User: The target is the trivalent organoarsenical cleaving enzyme from Thermomonospora curvata.

Target sequence: MSRVQLALRVPDLEASIGFYSKLFGTGPAKVRPGYANFAIAEPPLKLVLIEGAGEDATRLDHLGVEVEDSAQVGHAARRLKESGLATVEENDTACCYAVQDKVWVTGPGGEPWEVYVVKGDADTLAKADDSACCTPRDSGSAGAAVGADCC

Starting nanobody, numbered sequentially along the chain: QVQLQESGGGLVQPGGSLRLSCAASGFIFSEVIMYWVRQAPEKGLEWVSTILRDGNYTYYKDSVKGRFTVSRDNAKNTLYLQMNSLKPEDAAQYYCATYNRGENPGLYRGQGTQVTVSS

Folding the sequences together gives this model.
């Protein structure tokens, strides 16, 4: 089953875990350094929380659709490209403590969207001088890709 | 400033147990999520366990579930990791860690404590 993803960058990860656990009546499925997610059944929602240390308020980090397999990612990539959208594909990429296939498109307001599948866990953190996935680095480290590097 | 000091590592045979401790200072320990991470030689840093601020919620990597138990004593600013049924693949330098939200945000860890598992 596919579900919509909402990824938020939050000033206080644990406070947001607490709030969203109450709002949706379920605890997070993953809690990792700088990252948490919820797999919400009703409505079908992947809620992603990313530590935005130094931020004053919650902001949208990106949007997405989680699909069931790599074939659905490939189908989405072809359809989006045929519709005239610029796409960026990443396969077998370790992101947000998971191995994923995905396609990115960027909306007219700059909002990144990913269509992705989770293929397995990836528990390795980046080195201290590299960003962890889902943690912003300085502009030089994150600047090569037009889409978000994280979930 | 964030200061973390791990202790309790050592040499143990497979199937043995160790209890790691982490003394924390320079921040309000009871207000942050704490993590255990580890690094084996020539490998990347790997997440092991998470414990939320009040100690009531814990998370573990799959390979250690049922064998490791994370806990915290907020009155003593101390994080613990009880490691039972240790395996050779658990041998690593173990670090406690937290996310600093101050002027230099990011994941901070101590110097680590070595766990060696040998037959």

All structures and effects on binding are computed by a model rather than measured.

What does V32→P do in the binder's CDR1?

Reply: The modelled interface improves, and this variant becomes the parent. Proline, like valine, only grazes target E14, so its own contacts do not explain the gain. It may act by reshaping the loop: elsewhere, binder Y59 and R101 gain hydrogen bonds to the target backbone at P28 and P11.

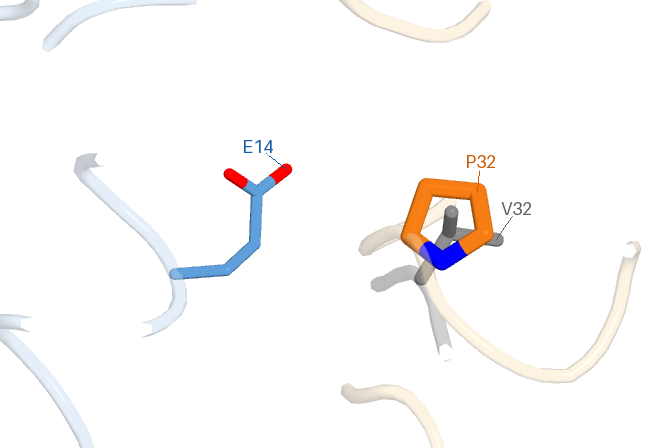
V32→P beside target E14, with the old side chain gray, the new one orange and target residues blue. Each close-up shows one of several predicted models, with close polar atoms joined by dashes; the text counts only contacts that most of the models share.

User: What about I33→M + Y99→W + R101→K + P105→Q?

Reply: The modelled interface deteriorates. Methionine adds target L13 and I17 to its contacts, tryptophan adds P33, and glutamine hydrogen-bonds to the G52 and A53 backbone. Lysine, however, trades arginine's bonds to target P11 and E51 for a salt bridge with D12. No single replacement can be blamed.

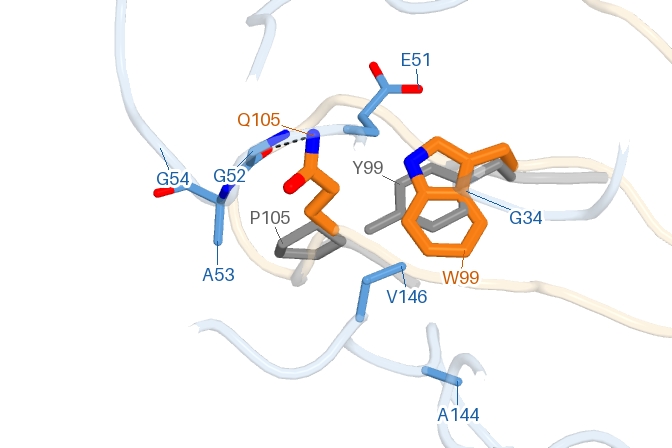
Y99→W and P105→Q near target G34, E51, G52 and A53.

User: And P105→Y alone, in CDR3?

Reply: The modelled interface deteriorates sharply. Proline rested against target A53; tyrosine covers G52 too and hydrogen-bonds to R9. But the pose shifts, and binder framework residue W47 loses its backbone hydrogen bond and packing with target D123. This parent may be unable to accommodate the ring without moving.

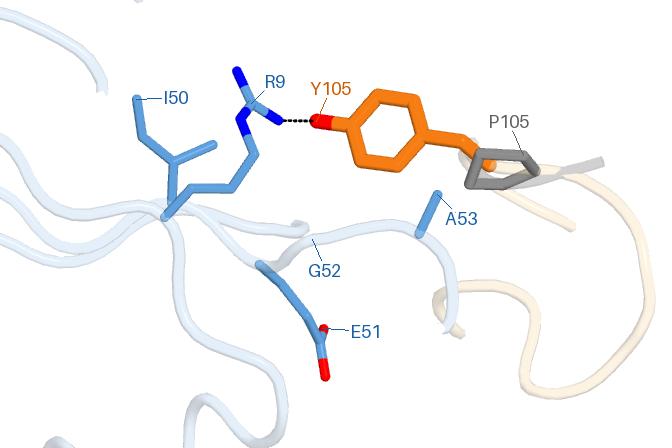
P105→Y near target R9, G52 and A53, with the old binder laid onto the new pose.

User: How does I33→R + Y59→F fare?

Reply: This pair makes the modelled interface deteriorate. Arginine forms salt bridges with target E14 and E51 but gives up V31, while binder R101 loses its own bridge to E51, suggesting competition. In CDR2, phenylalanine lacks tyrosine's hydroxyl and loses both the hydrogen bond and the packing with target P28.

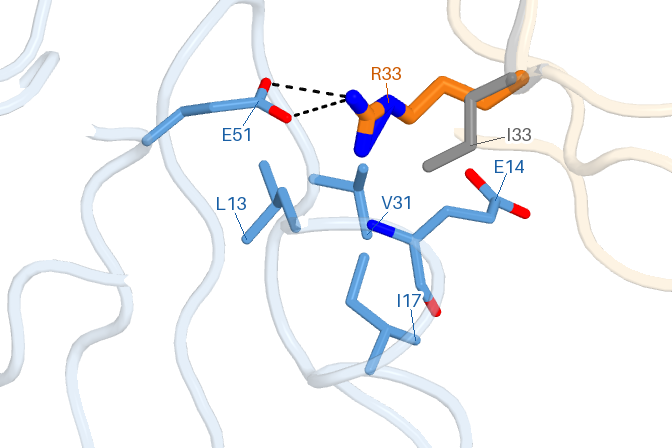
I33→R among target L13, E14, I17, V31 and E51.

User: What happens with D54→S + Y99→W + R101→K + P105→Y?

Reply: The modelled interface improves slightly, and all four replacements carry forward. In a shifted pose, tryptophan adds target P33 to G34 and E51, while lysine keeps the hydrogen bond to P11. Binder Y105 lies along target E51, G52 and A53, bonding to the E51 backbone. Serine just brushes target E14. Since P105→Y was harmful alone, its effect appears to depend on its neighbours.

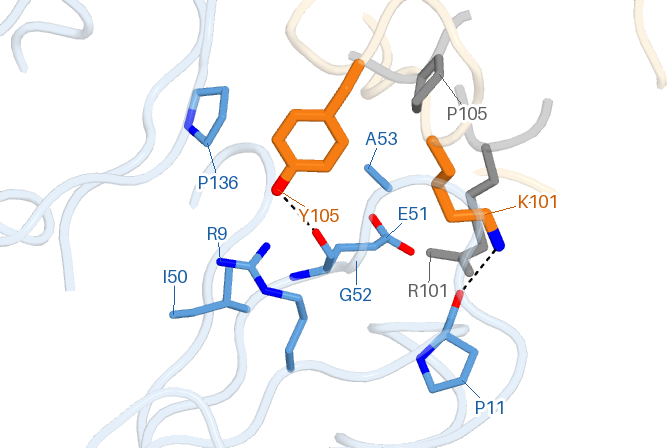
P105→Y and R101→K with target P11, E51, G52 and A53.

User: What does L52→Y do in CDR2?

Reply: The modelled interface deteriorates greatly. Leucine touched target E14, and tyrosine also reaches I17 on the same helix. Yet the pose moves, and binder K61 loses its salt bridge with target D123. The ring is probably too bulky for this spot.

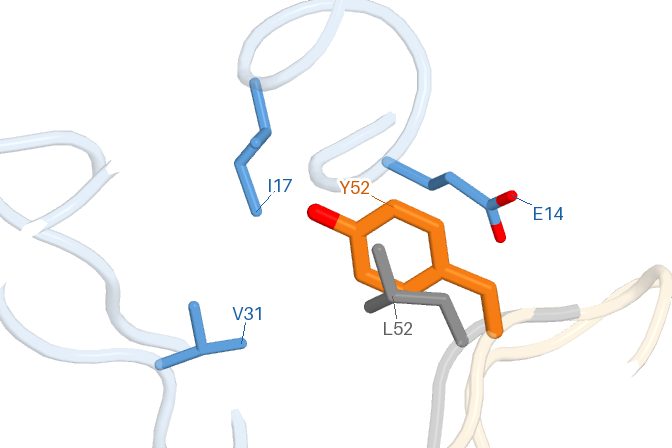
L52→Y beside target E14, I17 and V31.

User: And Y35→M + W99→A?

Reply: There is a large deterioration in the modelled interface. Binder Y35 lay against target R32 and P33, and binder W99 against P33, G34 and E51. Each replacement retains only P33, and the pose shifts. Broad aromatic faces seem to suit this proline-glycine loop, though the two effects cannot be separated.

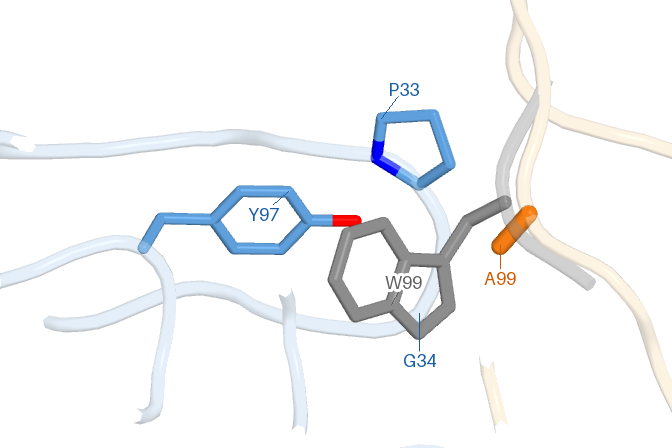
W99→A near target P33, G34 and Y97, with the old binder laid onto the new pose.

User: What comes of I33→M + L52→G?

Reply: The modelled interface improves, making this the parent. Methionine keeps isoleucine's contacts with target L13 and E14 and extends to the hydrophobic I17 and V31. Glycine gives up most of leucine's contact with target E14, but may leave room for the longer, flexible methionine. That could be why I33→M brought no net gain in the earlier combination, which retained leucine.

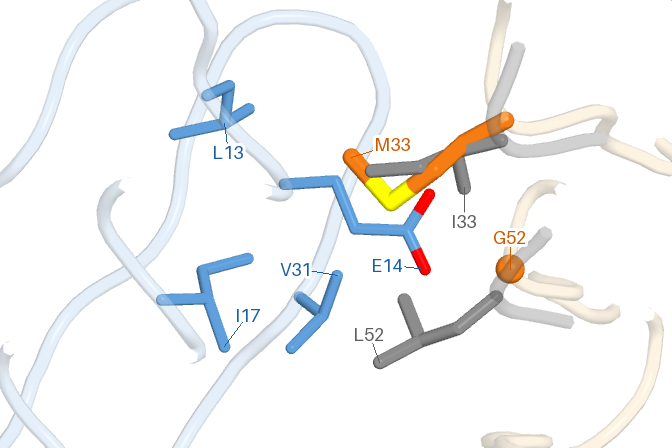
I33→M and L52→G with target L13, E14, I17 and V31.

User: What if the binder goes back to proline with Y105→P?

Reply: The modelled interface deteriorates. Tyrosine's packing along target E51 to A53 and its hydrogen bond to the backbone disappear, leaving proline skimming target A145 to G147. This isolates a benefit of tyrosine in the present parent.

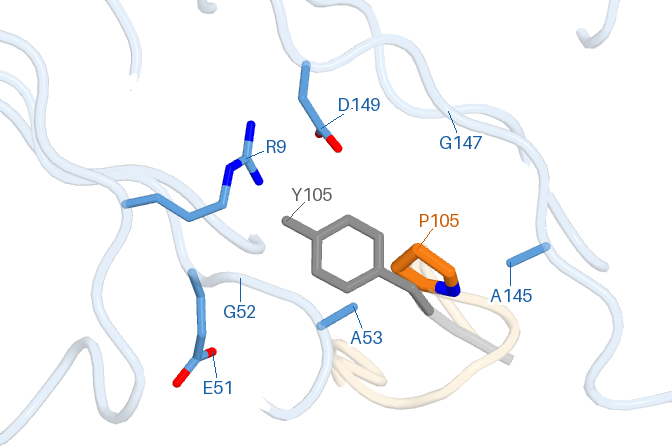
Y105→P near target E51, G52, A53, A145 and G147.

User: How about Y59→E + N104→W + Y105→H + G106→V?

Reply: Here the modelled interface deteriorates severely. Glutamate forms a salt bridge with target R32, and tryptophan reaches R9 and I50 where asparagine had no steady partner. But the pose shifts, and histidine leaves the target's E51 to A53 stretch for A132 and R137, the latter grazed by valine. The new contacts apparently cannot replace the old ones.

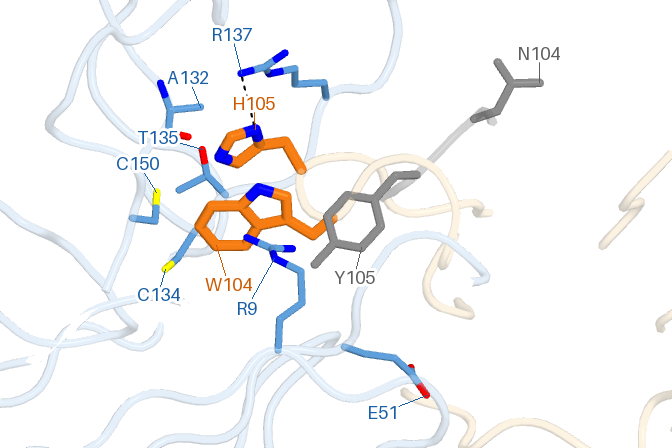
Y105→H and N104→W near target R9, A132, C134 and R137, with the old binder laid onto the new pose.

User: What is the result of Y57→I + W99→Y?

Reply: The modelled interface deteriorates. Binder position 57 has no stable contact either way. The smaller ring at 99 gains a hydrogen bond to target D149 but loses P33 and G147, and binder Y105 loses its bond to target E51. Removing tryptophan is the likelier cause.

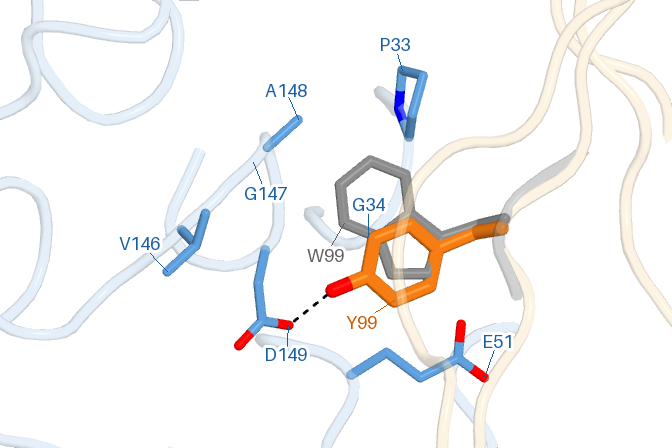
W99→Y among target P33, G34, E51, G147 and D149.

User: And W99→I + K101→D?

Reply: A steep deterioration of the modelled interface follows. Isoleucine still touches target P33 and G34 but no longer E51. Aspartate loses lysine's hydrogen bond to target P11 and puts a negative charge beside E51, where there was a salt bridge. Repulsion plausibly compounds the lost packing.

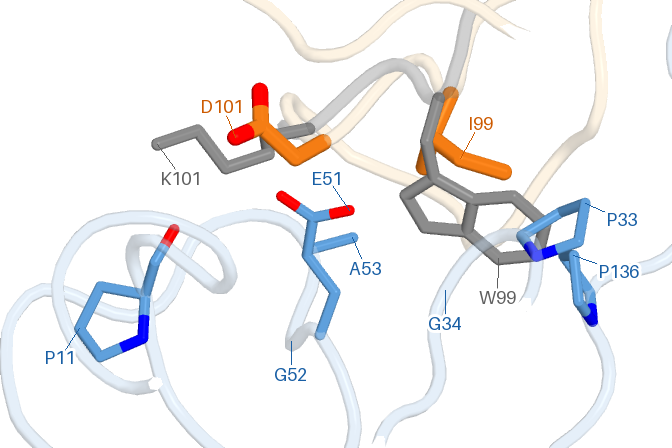
W99→I and K101→D with target P11, P33, G34 and E51.

User: What about Y57→I + K101→R + E103→I + Y105→R?

Reply: The modelled interface deteriorates. Binder positions 57 and 103 still lack steady contacts, and R101 reproduces lysine's interactions. Binder R105 gains a salt bridge with target D149, but stops packing against E51 and G52 and sits near the positively charged R9, making it the main suspect.

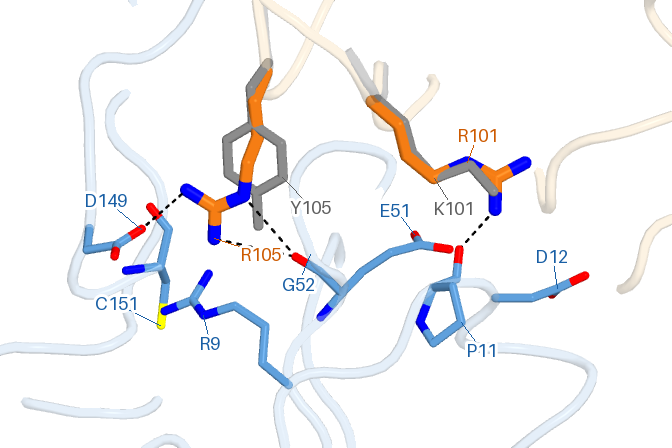
Y105→R and K101→R near target R9, P11, E51 and D149.

User: How does G52→L + W99→Y turn out?

Reply: With these, the modelled interface deteriorates markedly. Leucine regains contact with target E14, but binder M33 loses target V31. Tyrosine lacks tryptophan's contact with target E51, and binder K101 loses its bond to target P11. The drop exceeds that of Y57→I + W99→Y, hinting that bulk at 52 adds a cost.

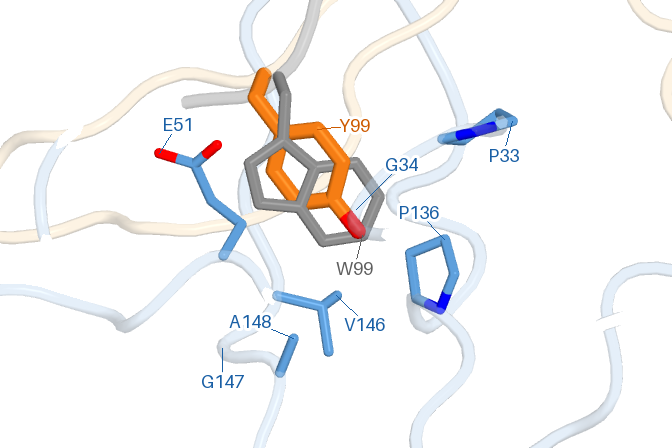
W99→Y beside target P33, G34, E51 and P136.

User: And Y57→E + W99→Y + K101→R + Y105→P?

Reply: The modelled interface deteriorates. In a shifted pose, arginine bridges to both target D12 and E51, while glutamate finds no steady partner. Tyrosine loses target P33 and G34, and proline keeps only A53. An extra salt bridge seems not to make up for reduced aromatic packing.

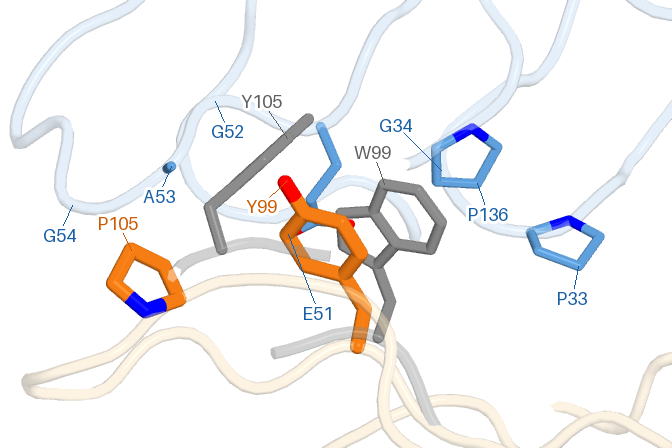
Y105→P and W99→Y with target P33, G34, E51 and A53.

User: What does Y59→I do by itself?

Reply: It makes the modelled interface deteriorate. Tyrosine spanned target P28 and V31, whereas isoleucine reaches only V31, and binder T50 stops packing against that valine. The shorter, branched side chain probably cannot cover the same surface.

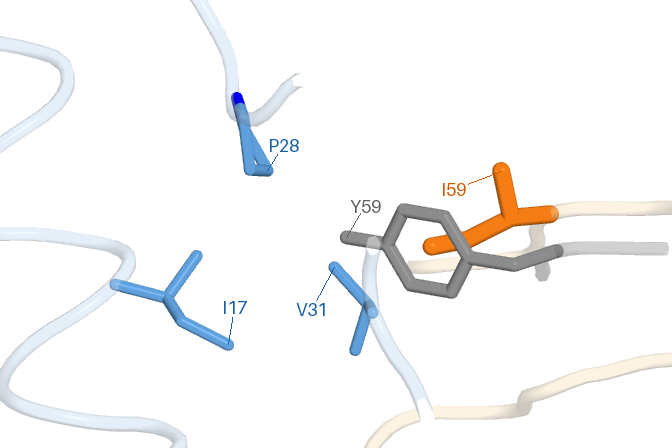
Y59→I near target I17, P28 and V31.

User: What happens with W99→H + K101→Y?

Reply: The modelled interface deteriorates drastically. No reliable pose is predicted, so the new contacts are unknown. The replacements remove the large ring lying on target P33, G34 and E51 and the positive charge paired with E51, and either loss could matter.

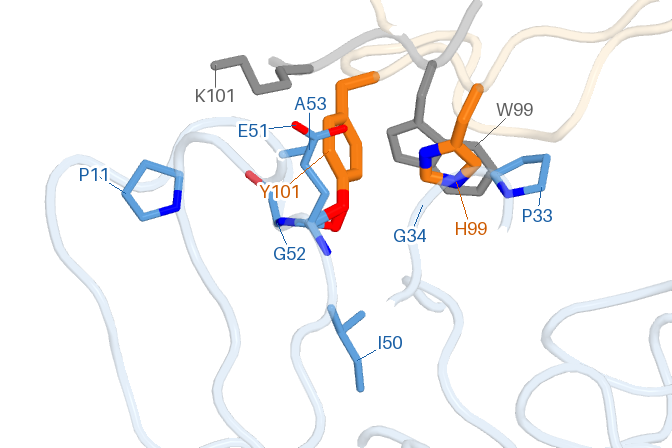
K101→Y and W99→H with target P11, P33, G34 and E51.

User: How about I28→T + Y57→V + E103→P + Y105→P?

Reply: The modelled interface deteriorates. Binder positions 28, 57 and 103 make no lasting contact before or after. Proline at 105 touches target A53 and A145 but loses E51 and G52. This resembles Y105→P alone, although indirect effects of the others remain possible.

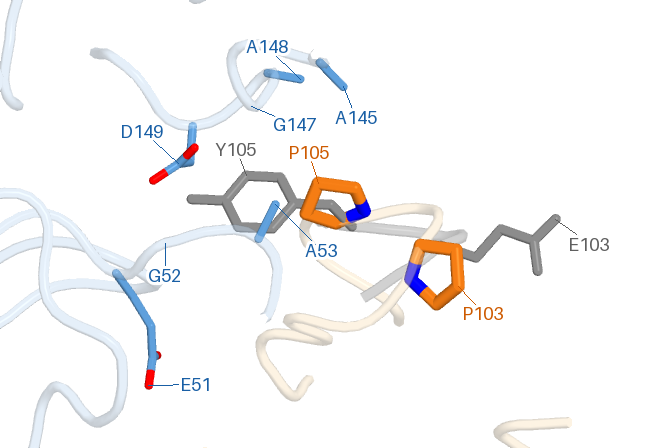
Y105→P and E103→P near target E51, G52, A53 and A145.

User: And Y59→L?

Reply: Again the modelled interface deteriorates. Leucine keeps target V31 and loses P28, the pose shifts, and binder W47 comes off target P33. As with isoleucine, hydrophobicity alone seems insufficient without tyrosine's reach.

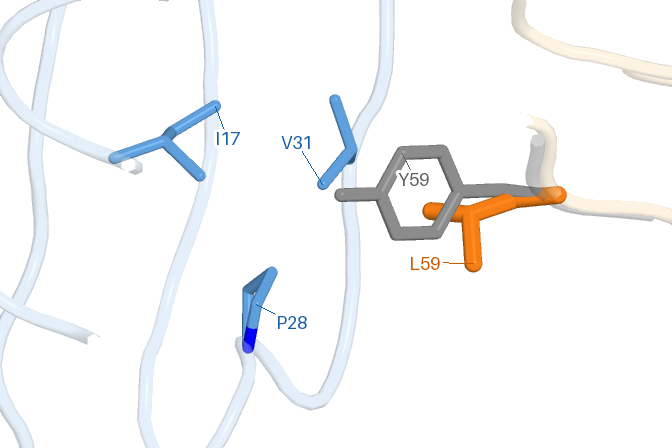
Y59→L beside target I17, P28 and V31.

User: Which design comes out best overall?

Reply: The parent carrying V32→P + I33→M + L52→G + D54→S + Y99→W + R101→K + P105→Y, whose modelled interface is confidently predicted and greatly improved over the start.

Its sequence: QVQLQESGGGLVQPGGSLRLSCAASGFIFSEPMMYWVRQAPEKGLEWVSTIGRSGNYTYYKDSVKGRFTVSRDNAKNTLYLQMNSLKPEDAAQYYCATWNKGENYGLYRGQGTQVTVSS

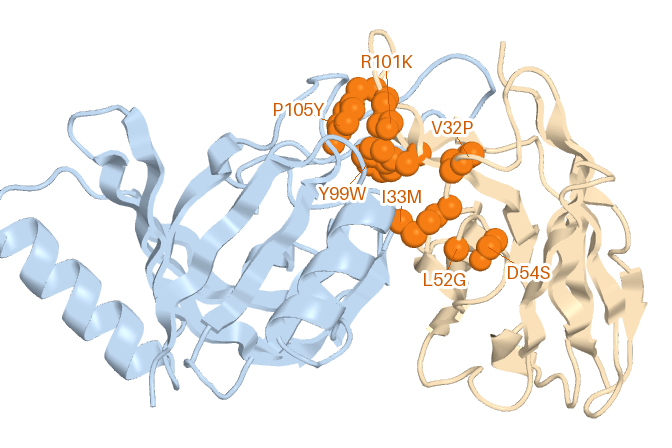
The whole final complex, with the target pale blue, the binder pale orange and side chains that differ from the start as orange spheres.

User: What does this target want from a binder?

Reply: The predictions favor a CDR3 gathered around target E51: tryptophan at binder 99 that also covers target P33 and G34, a positive side chain at 101, and, in that company, tyrosine at 105 along target E51 to A53. At the target helix bearing L13, E14 and I17, they favor flexible, hydrophobic methionine at binder 33 paired with glycine at 52, with proline at 32 apparently helping indirectly. Tyrosine at binder 59 spans target P28 and V31.

Retained binder residues carry much of the rest. Y35 and W47 lie on target R32 and P33, T50 bonds to target V31, R53 pairs with target D12 and E14, and framework L45, W47 and K61 hold the target's D123 to L125 loop.

The predictions argue against bulk at binder 52, aliphatic replacements at 59, and combinations that shrink the aromatics at 35 and 99 or remove the positive charge at 101. New contacts often fail to help when established ones are lost in exchange.